# Fitting a helical minibinder to a Paenibacillus protein

The surface this binder covers is a set of beta strands bearing hydrophobic and aromatic side chains, bordered by charged residues and a loop with exposed backbone. It belongs to a copper amine oxidase N-terminal domain-containing protein from Paenibacillus.

Target sequence: MWLLLCMTLLFSPNQAIPQLTVTQPIAGAAQVELFDTDKERVVERFDNSASFQVVAQSLLNSVNGRVMEINPSLSRAMIVKIPLAPPKKLIHTPSGINTTISDVYVIMSRERPRPYMILRTTENETLLVEFAEETAELKKLVHLTP

The binder has 63 residues and meets the target with two helices and a short tail.

Starting sequence: QREARRRILAALIENPGEYIRAIVDEIVRANGPDADEEIRRRARDLYLAEVLDFMFEYLRDDD

Backbone model:
């Protein structure tokens, strides 16, 4: 019900949201985006450089568990979307993870003791994971204060 | 309009539990209370996937 209500508001007959003409390169060239949940918008976009791919791989390599809370905070957060080009394999046997990741979302909320990640798989599944790597290098790349 | 989209996002962020709870209540009713933690996390994951798509795909301002 809630999703139908949201979709109805977004696609009402009086809105001029052209579905086809709002296209951006998706495969391989998609930008890194920084979303500020306090401002409720993408505040900066970046070329998806090798540095971002290396940081994303390092974060994935440090996955050490799944997020267990039912309602992890998105409030007062900075969210970095890193499309993976190419998609990267993630294997973490203790958590039962053996899949290929297409997108990484790093969630840095001031309401949570540690950042977490939301991962989108190539099969369009979603995983929430904890990780051990520090976010300092990522913050530097997206111009956030450590 | 951008302001309307932002109001929708704020509602999504403020009330994630209502959507998740509605899905979980239906599934728990069918499966019993002891099986509901993993089901709750799956509902959470579906919800967060929709919120992220809304943030990065539907709220994108293309100048």
């Amino acid at each position: 019900m809630w999703l139908l209500l949201c979709m109805t508001l977004l696609f009402s007959p009086n809105q001029a949201i052209p579905q086809l003409t709002v296209t951006q390169p998706i495969a391989g060239a998609a930008q890194v985006e920084l979303f500020d949940t306090d401002k409720e918008r993408v505040v900066e976009r970046f070329d998806n450089s090798a540095s971002f791919q290396v940081v994303a791989q390092s974060l994935l390599n440090s996955v050490n568990g799944r997020v267990m809370e039912i309602n992890p905070s998105l409030s007062r957060a900075m969210i970095v979307k890193i499309p993976l080009a190419p998609p990267k394999k993630l294997i973490h046997t203790p958590s039962g993870i053996n899949t290929t990741i297409s997108d990484v979302y790093v969630i840095m909320s001031r309401e949570r003791p540690r950042p977490y990640m939301i991962l989108r798989t190539t099969e369009n599944e979603t995983l929430l994971v904890e990780f051990a790597e520090e976010t300092a290098e990522l913050k530097k790349l997206v111009h956030l204060t450590p | 309009q951008r302001e309307a989209r932002r109001r929708i996002l704020a509602a999504l962020i403020e009330n994630p539990g209502e959507y998740i709870r509605a899905i979980v209540d239906e599934i728990v009713r069918a499966n019993g209370p002891d099986a509901d933690e993993e089901i709750r996390r799956r509902a959470r994951d579906l919800y967060l996937a929709e919120v992220l798509d809304f943030m990065f795909e539907y709220l994108r301002d293309d100048d």

All structures and binding outcomes here are computational estimates, and none has been measured. Each mutant is made from, and compared with, the running best, initially the starting design. Swaps always refer to the binder.

## Mutant 1: I13K, E37G, F56H

Binder I13 rests against target T37, and E37 grazes target I70. F56, on the second helix, sits among target E33, F35, V42, I79, K81 and Y105.

Predicted binding is far weaker, and the mutant is discarded. No reliable pose emerges. Polar histidine may suit this partly aromatic pocket poorly, though the other swaps could share responsibility.

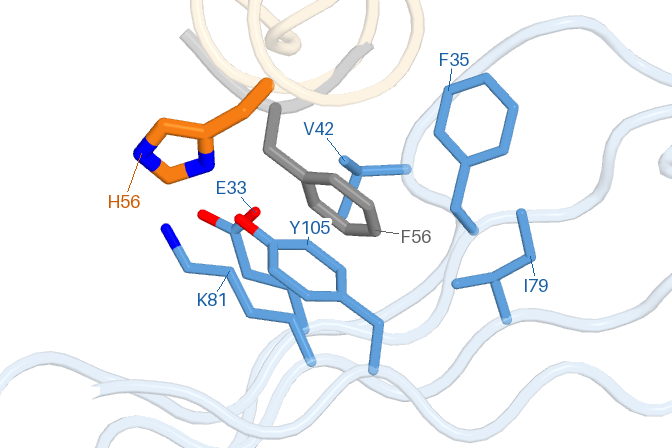
F56H among target E33, F35, V42, I79, K81 and Y105, with the old side chain gray, the new one orange and target residues blue. These views use one predicted model apiece and draw its polar contacts as dashes; a bond that most other predictions lack is treated as absent in the text.

## Mutant 2: L52W, R60S

Binder L52 lies against target Y105 and I118, while R60, in the tail, forms a salt bridge with target E33.

Computed binding goes down sharply, so neither swap is kept. The model cannot place this binder with confidence. One possibility is that tryptophan is too bulky for the space leucine fills.

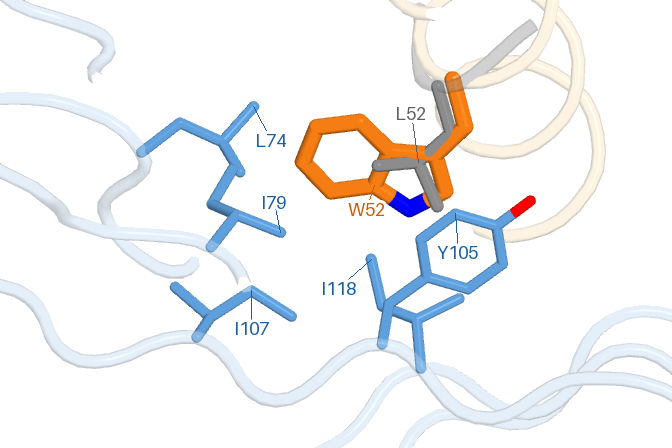
L52W beside target L74, I79, Y105, I107 and I118.

## Mutant 3: L52G, D62K

Glycine now replaces the leucine facing target Y105 and I118. Binder D62 has no lasting partner.

By the model, this mutant is far less likely to bind, and it is dropped. Its pose is again uncertain. Glycine removes the hydrophobic side chain and tends to loosen helices, so position 52 may need something near leucine's size, although neither mutant tests it alone.

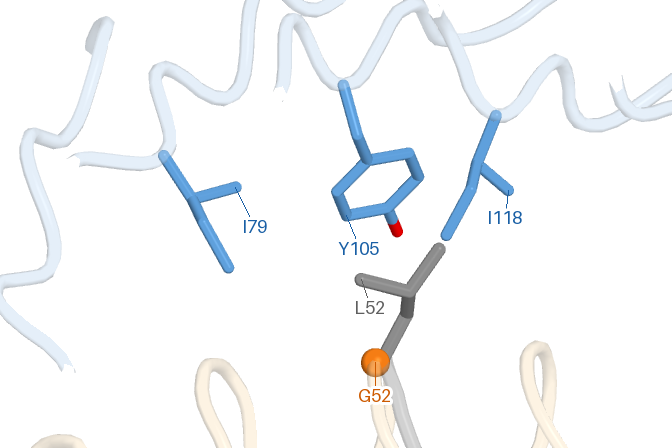
L52G beside target I79, Y105 and I118.

## Mutant 4: R5Y, D45N

Binder R5, on the first helix, makes no regular contact, and D45 leans on target T126.

Predicted binding is about the same, and the running best stands. In a shifted pose, binder N45 still touches target T126 and adds a hydrogen bond to its backbone. The negative charge appears dispensable here.

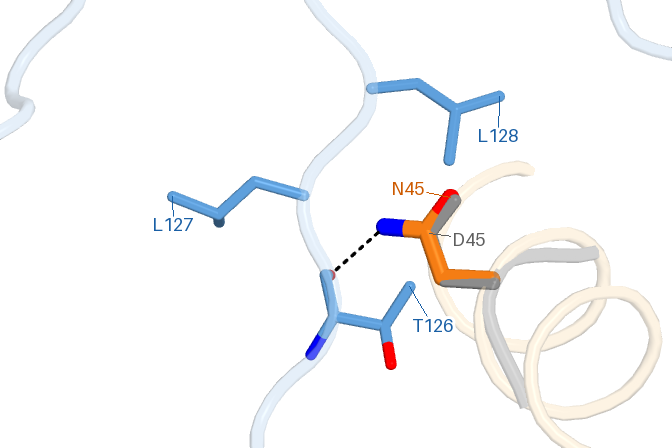
D45N beside target T126, L127 and L128.

## Mutant 5: R44K, E50D, L59N

Binder R44 hydrogen-bonds to the backbone of target V67 and E69 and lies along target I70, P72 and L128. Binder E50 has no consistent partner, and L59 brushes target E40.

Computed binding goes down, and the swaps are dropped. The pose moves, leaving K44 touching only target I70, while N59 bonds to the backbone of target E40. Lysine lacks arginine's broad array of hydrogen-bond donors, so a poorer hold on the loop backbone is a plausible cause.

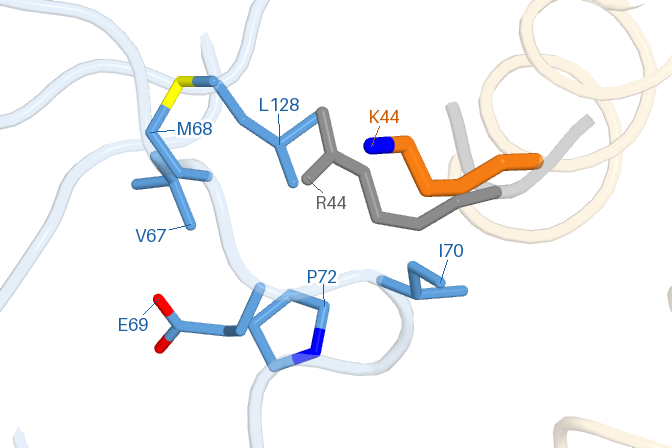
R44K beside target V67, M68, E69, I70, P72 and L128.

## Mutant 6: R44Q, F54L, D61L

Glutamine replaces the same loop-binding arginine. Binder F54 and D61 only skim target L10 and R45, respectively.

Predicted binding holds roughly level, leaving the running best in place. The binder shifts, Q44 hydrogen-bonds to the backbone of target E69 and I70, and D45 gains hydrogen bonds to target T126. Neither new leucine finds a steady partner. Keeping bonds to the loop may matter more than keeping the charge.

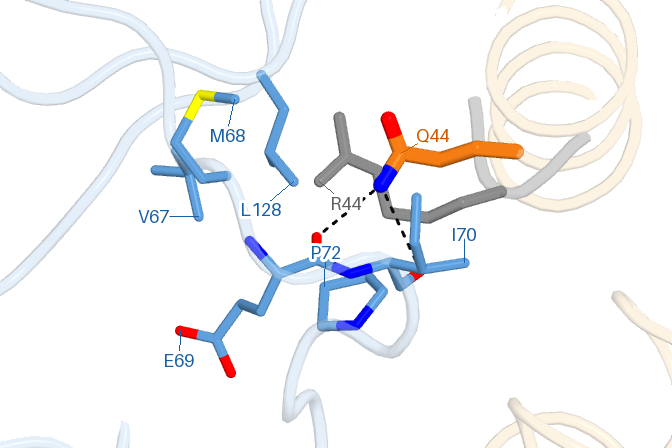
R44Q beside target V67, M68, E69, I70, P72 and L128.

## Mutant 7: L9A, Y58H

Binder L9 touches target F35 and E40, and Y58 touches target F11.

The model finds this mutant about as likely to bind, and it is not adopted. Both positions lose their contacts, while binder L59 gains a backbone hydrogen bond with target V42. The lost packing may be peripheral, or the new bond may offset it.

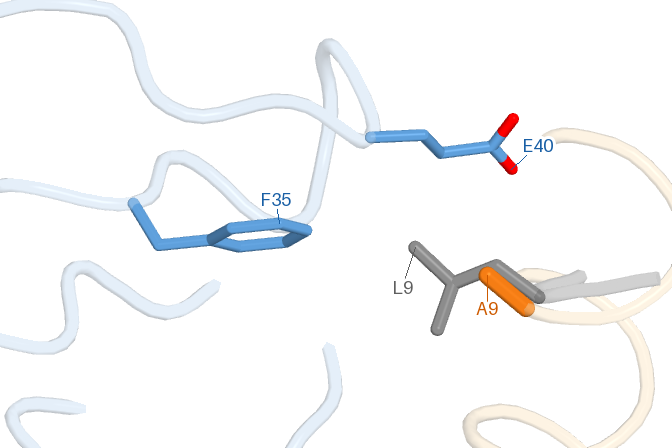
L9A beside target F35 and E40.

## Mutant 8: R5M, D45Y

Methionine replaces the unengaged binder R5, and tyrosine replaces the aspartate next to target T126.

Predicted binding is weaker, so the starting design stays. M5 grazes target F11, and Y45 covers target T126 and L128, but binder R44 loses its contact with L128. The large ring may crowd its neighbor in a way asparagine does not.

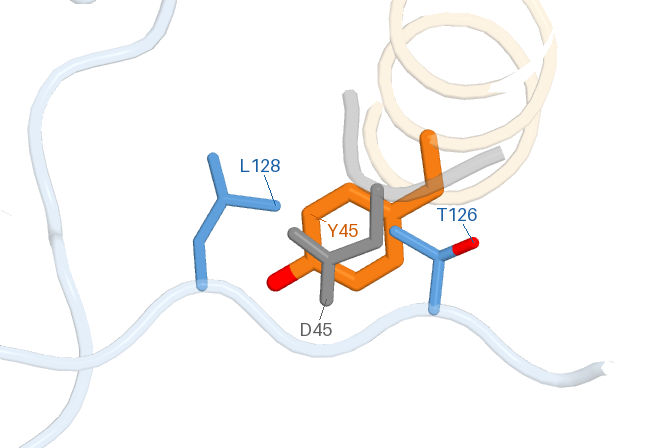
D45Y beside target T126 and L128.

## Mutant 9: R40Y, L48V

On the second helix, R40 only just reaches target I70, and L48 nestles against target L74, I118 and L128.

Computed binding goes up, and this mutant becomes the running best. Y40 settles on target I70, V48 retains target I118 and L128, and binder V51 now meets target L74. An aromatic ring probably suits the loop's isoleucine, and the smaller valine may ease the helix into place, but their effects cannot be separated.

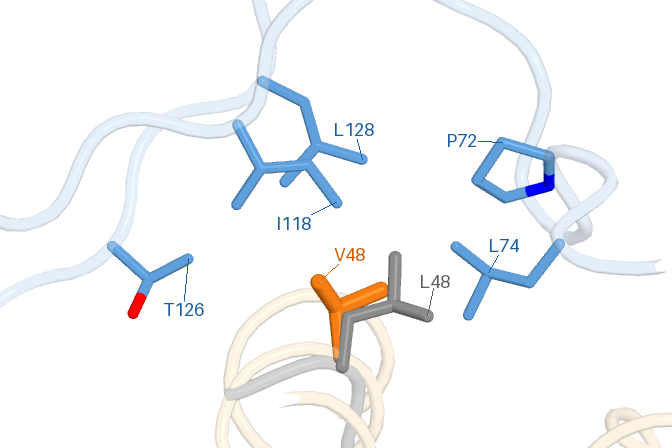
L48V among target P72, L74, I118, T126 and L128.

## Mutant 10: A10R, G17D

On the first helix, A10 and G17 make only glancing contact with target E40 and N71, respectively.

By the model, the mutant is more likely to bind, and both swaps are carried forward. R10 forms a salt bridge with target E40, and D17 hydrogen-bonds to target N71. The longer side chains seem to span gaps to complementary polar partners.

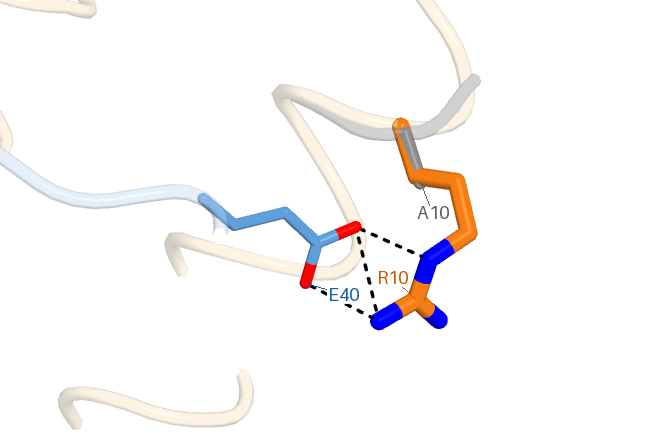
A10R beside target E40, with the old binder laid onto the new pose.

## Mutant 11: L9Y, A49G, F56L

Binder L9 contacts target F35, A49 lightly touches target R120 and T126, and F56 fills its pocket on the strands.

Predicted binding is much weaker, and the running best is retained. In an altered pose, L56 keeps target F35, K81 and Y105 but loses E33, V42 and I79. Y9 meets target E40, the G49 backbone bonds to target R120, and D17 loses its bond to target N71. Leucine may underfill the pocket, though the other swaps could also contribute.

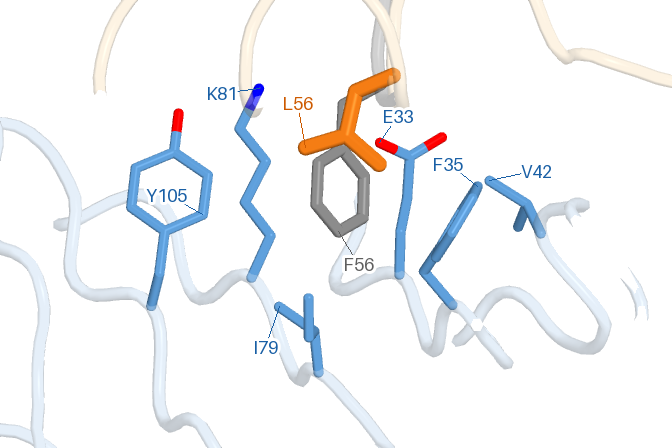
F56L among target E33, F35, V42, I79, K81 and Y105.

## Mutant 12: R5Y, P16A, R41I

Binder R5 remains unengaged, P16 rests on target N71, and R41 skims target M68 and I70.

Predicted binding is stronger, making this the new running best. The pose adjusts, with I41 against target I70, A16 scarcely reaching target N71 and Y5 still free. Binder L52 gains target I79, and L59 forms a backbone hydrogen bond with target V42. Hydrophobic packing on the loop may help, as may removing a proline from a helix.

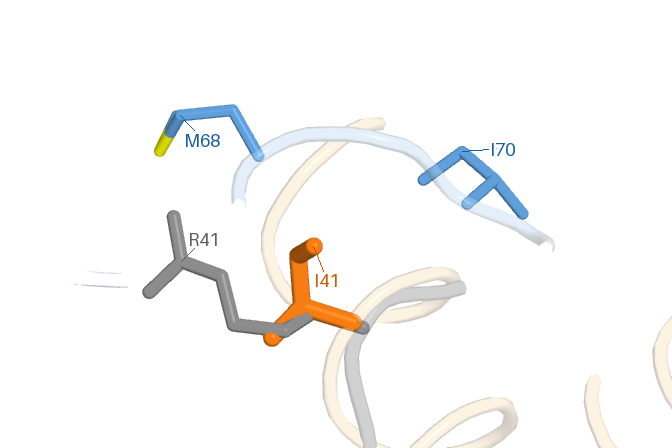
R41I beside target M68 and I70.

## Mutant 13: I13L, D53E

Binder I13 now grazes target S75, and D53 forms a salt bridge with target R120.

Computed binding hardly changes, and the swaps are not kept. As the binder shifts, L13 reaches target L74, E53 loses the bridge, and binder E57 pairs with target K81. Gains and losses may cancel.

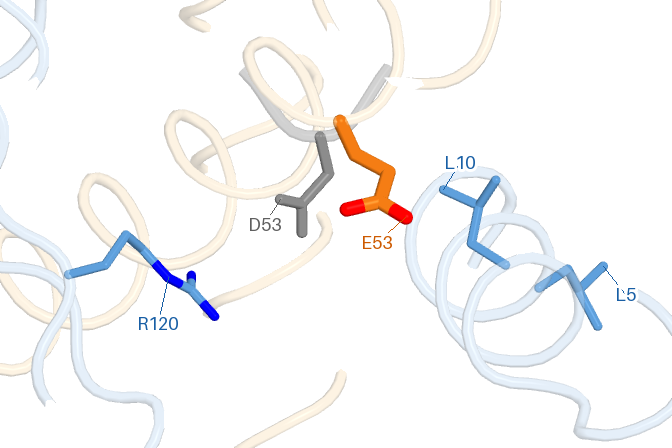
D53E with target L5, L10 and R120.

## Mutant 14: A49G, L59G, R60S

Binder A49 touches target T126. L59 lies on target F35 and shares a backbone bond with target V42. R60 pairs with target E33, touches V42 and bonds through its backbone to R45, though it sits near the positive charges of target R45 and K81.

The model rates this mutant less likely to bind, and it is set aside. The pose moves. The tail keeps its backbone bonds but loses its packing and the E33 bridge, while the G49 backbone bonds to target R120. Lost side-chain contact and added flexibility are both plausible costs.

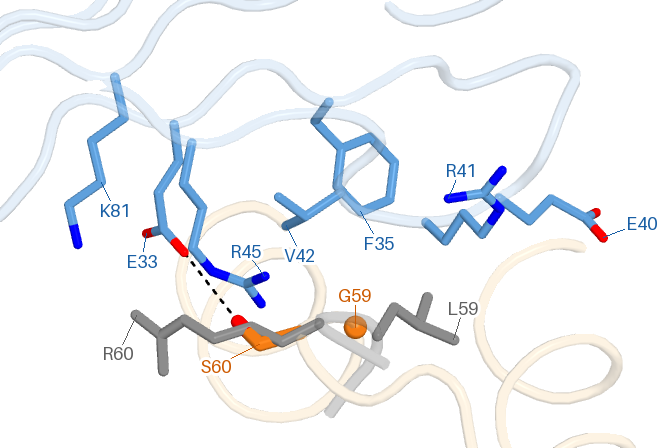
R60S and L59G with target E33, F35, V42, R45 and K81.

## Mutant 15: A49G, D53E, L59G

The same glycines replace the side chains facing target T126 and F35, while glutamate replaces the aspartate paired with target R120.

Computed binding goes down, leaving the running best unchanged. Despite a shift, E53 keeps the bridge and G59 its bond to target V42. However, G59 leaves target F35, and G49 only brushes target R120 and T126. Suspicion falls on the glycines shared with the previous mutant.

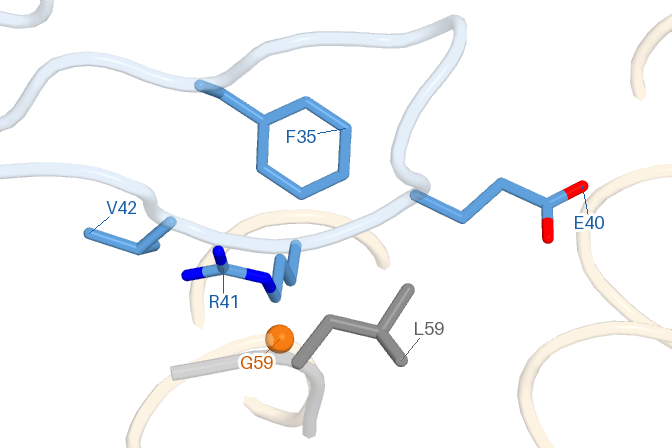
L59G beside target F35, E40, R41 and V42.

## Mutant 16: D53Q, E57P

Binder D53 pairs with target R120, while E57, late in the second helix, has no stable partner.

Predicted binding is weaker, and both swaps are discarded. Neither new residue engages the target in the shifted pose. Since mutant 13 loses the same bridge without a net penalty, distortion of the helix by proline may contribute.

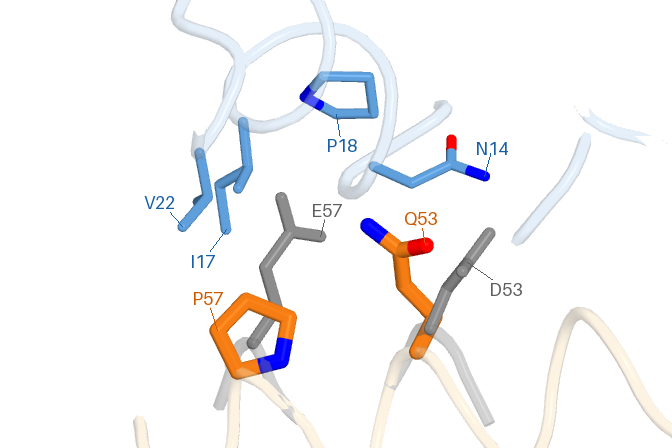
E57P and D53Q with target N14, I17, P18 and V22, the old binder overlaid on the new pose.

## Mutant 17: E38A, R60S

Binder E38 has no regular contact, and R60 bridges to target E33 amid nearby positive charges.

Computed binding stays about level, and the mutant is not adopted. The pose shifts, but S60 still touches target V42 and keeps the backbone bond to target R45. Relief from charge repulsion may balance the lost bridge. This also suggests that R60S is not the main cause of the declines in mutants 2 and 14.

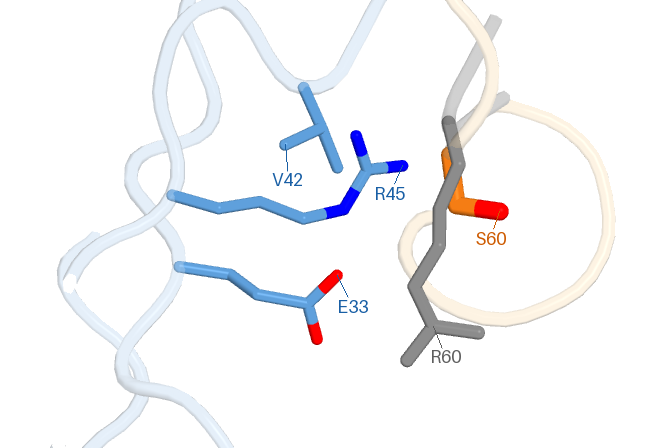
R60S beside target E33, V42 and R45, with the old binder laid onto the new pose.

## The final design and what the target favors

Mutant 12 is the best overall, with predicted binding far stronger than at the start. It carries R5Y, A10R, P16A, G17D, R40Y, R41I and L48V.

Final sequence: QREAYRRILRALIENADEYIRAIVDEIVRANGPDADEEIYIRARDLYVAEVLDFMFEYLRDDD

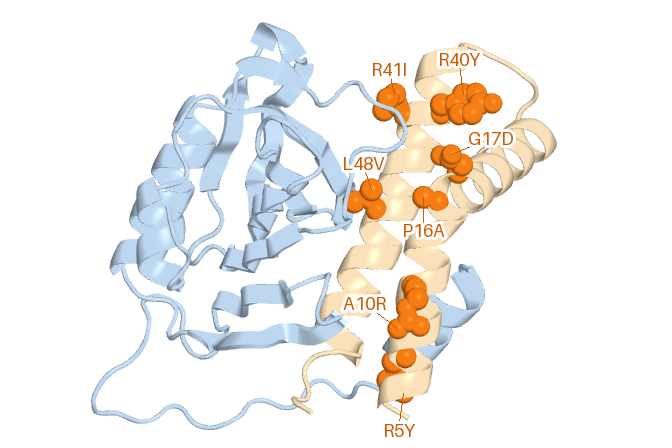
The final complex, with the target pale blue, the binder pale orange and side chains that differ from the start as orange spheres.

The predictions favor a hydrophobic stripe of binder V48, V51, L52, M55 and F56, extended by L59, over target F35, L74, I79, Y105, I118 and L128. Leucine at 52 and phenylalanine at 56 appear especially important, although every swap is tested in company.

At the target's loop, the model prefers hydrophobic or aromatic side chains at binder positions 40 and 41 against target I70, and arginine or glutamine at 44 to bond with the backbone. Around the rim it favors complementary polar pairs, binder R10 with target E40 and binder D17 with target N71. The salt bridges from binder D53 and R60 seem more negotiable.

The same predictions argue against tryptophan or glycine at binder position 52, histidine or leucine at 56, lysine at 44, tyrosine at 45, proline at 57, and glycines together at 49 and 59.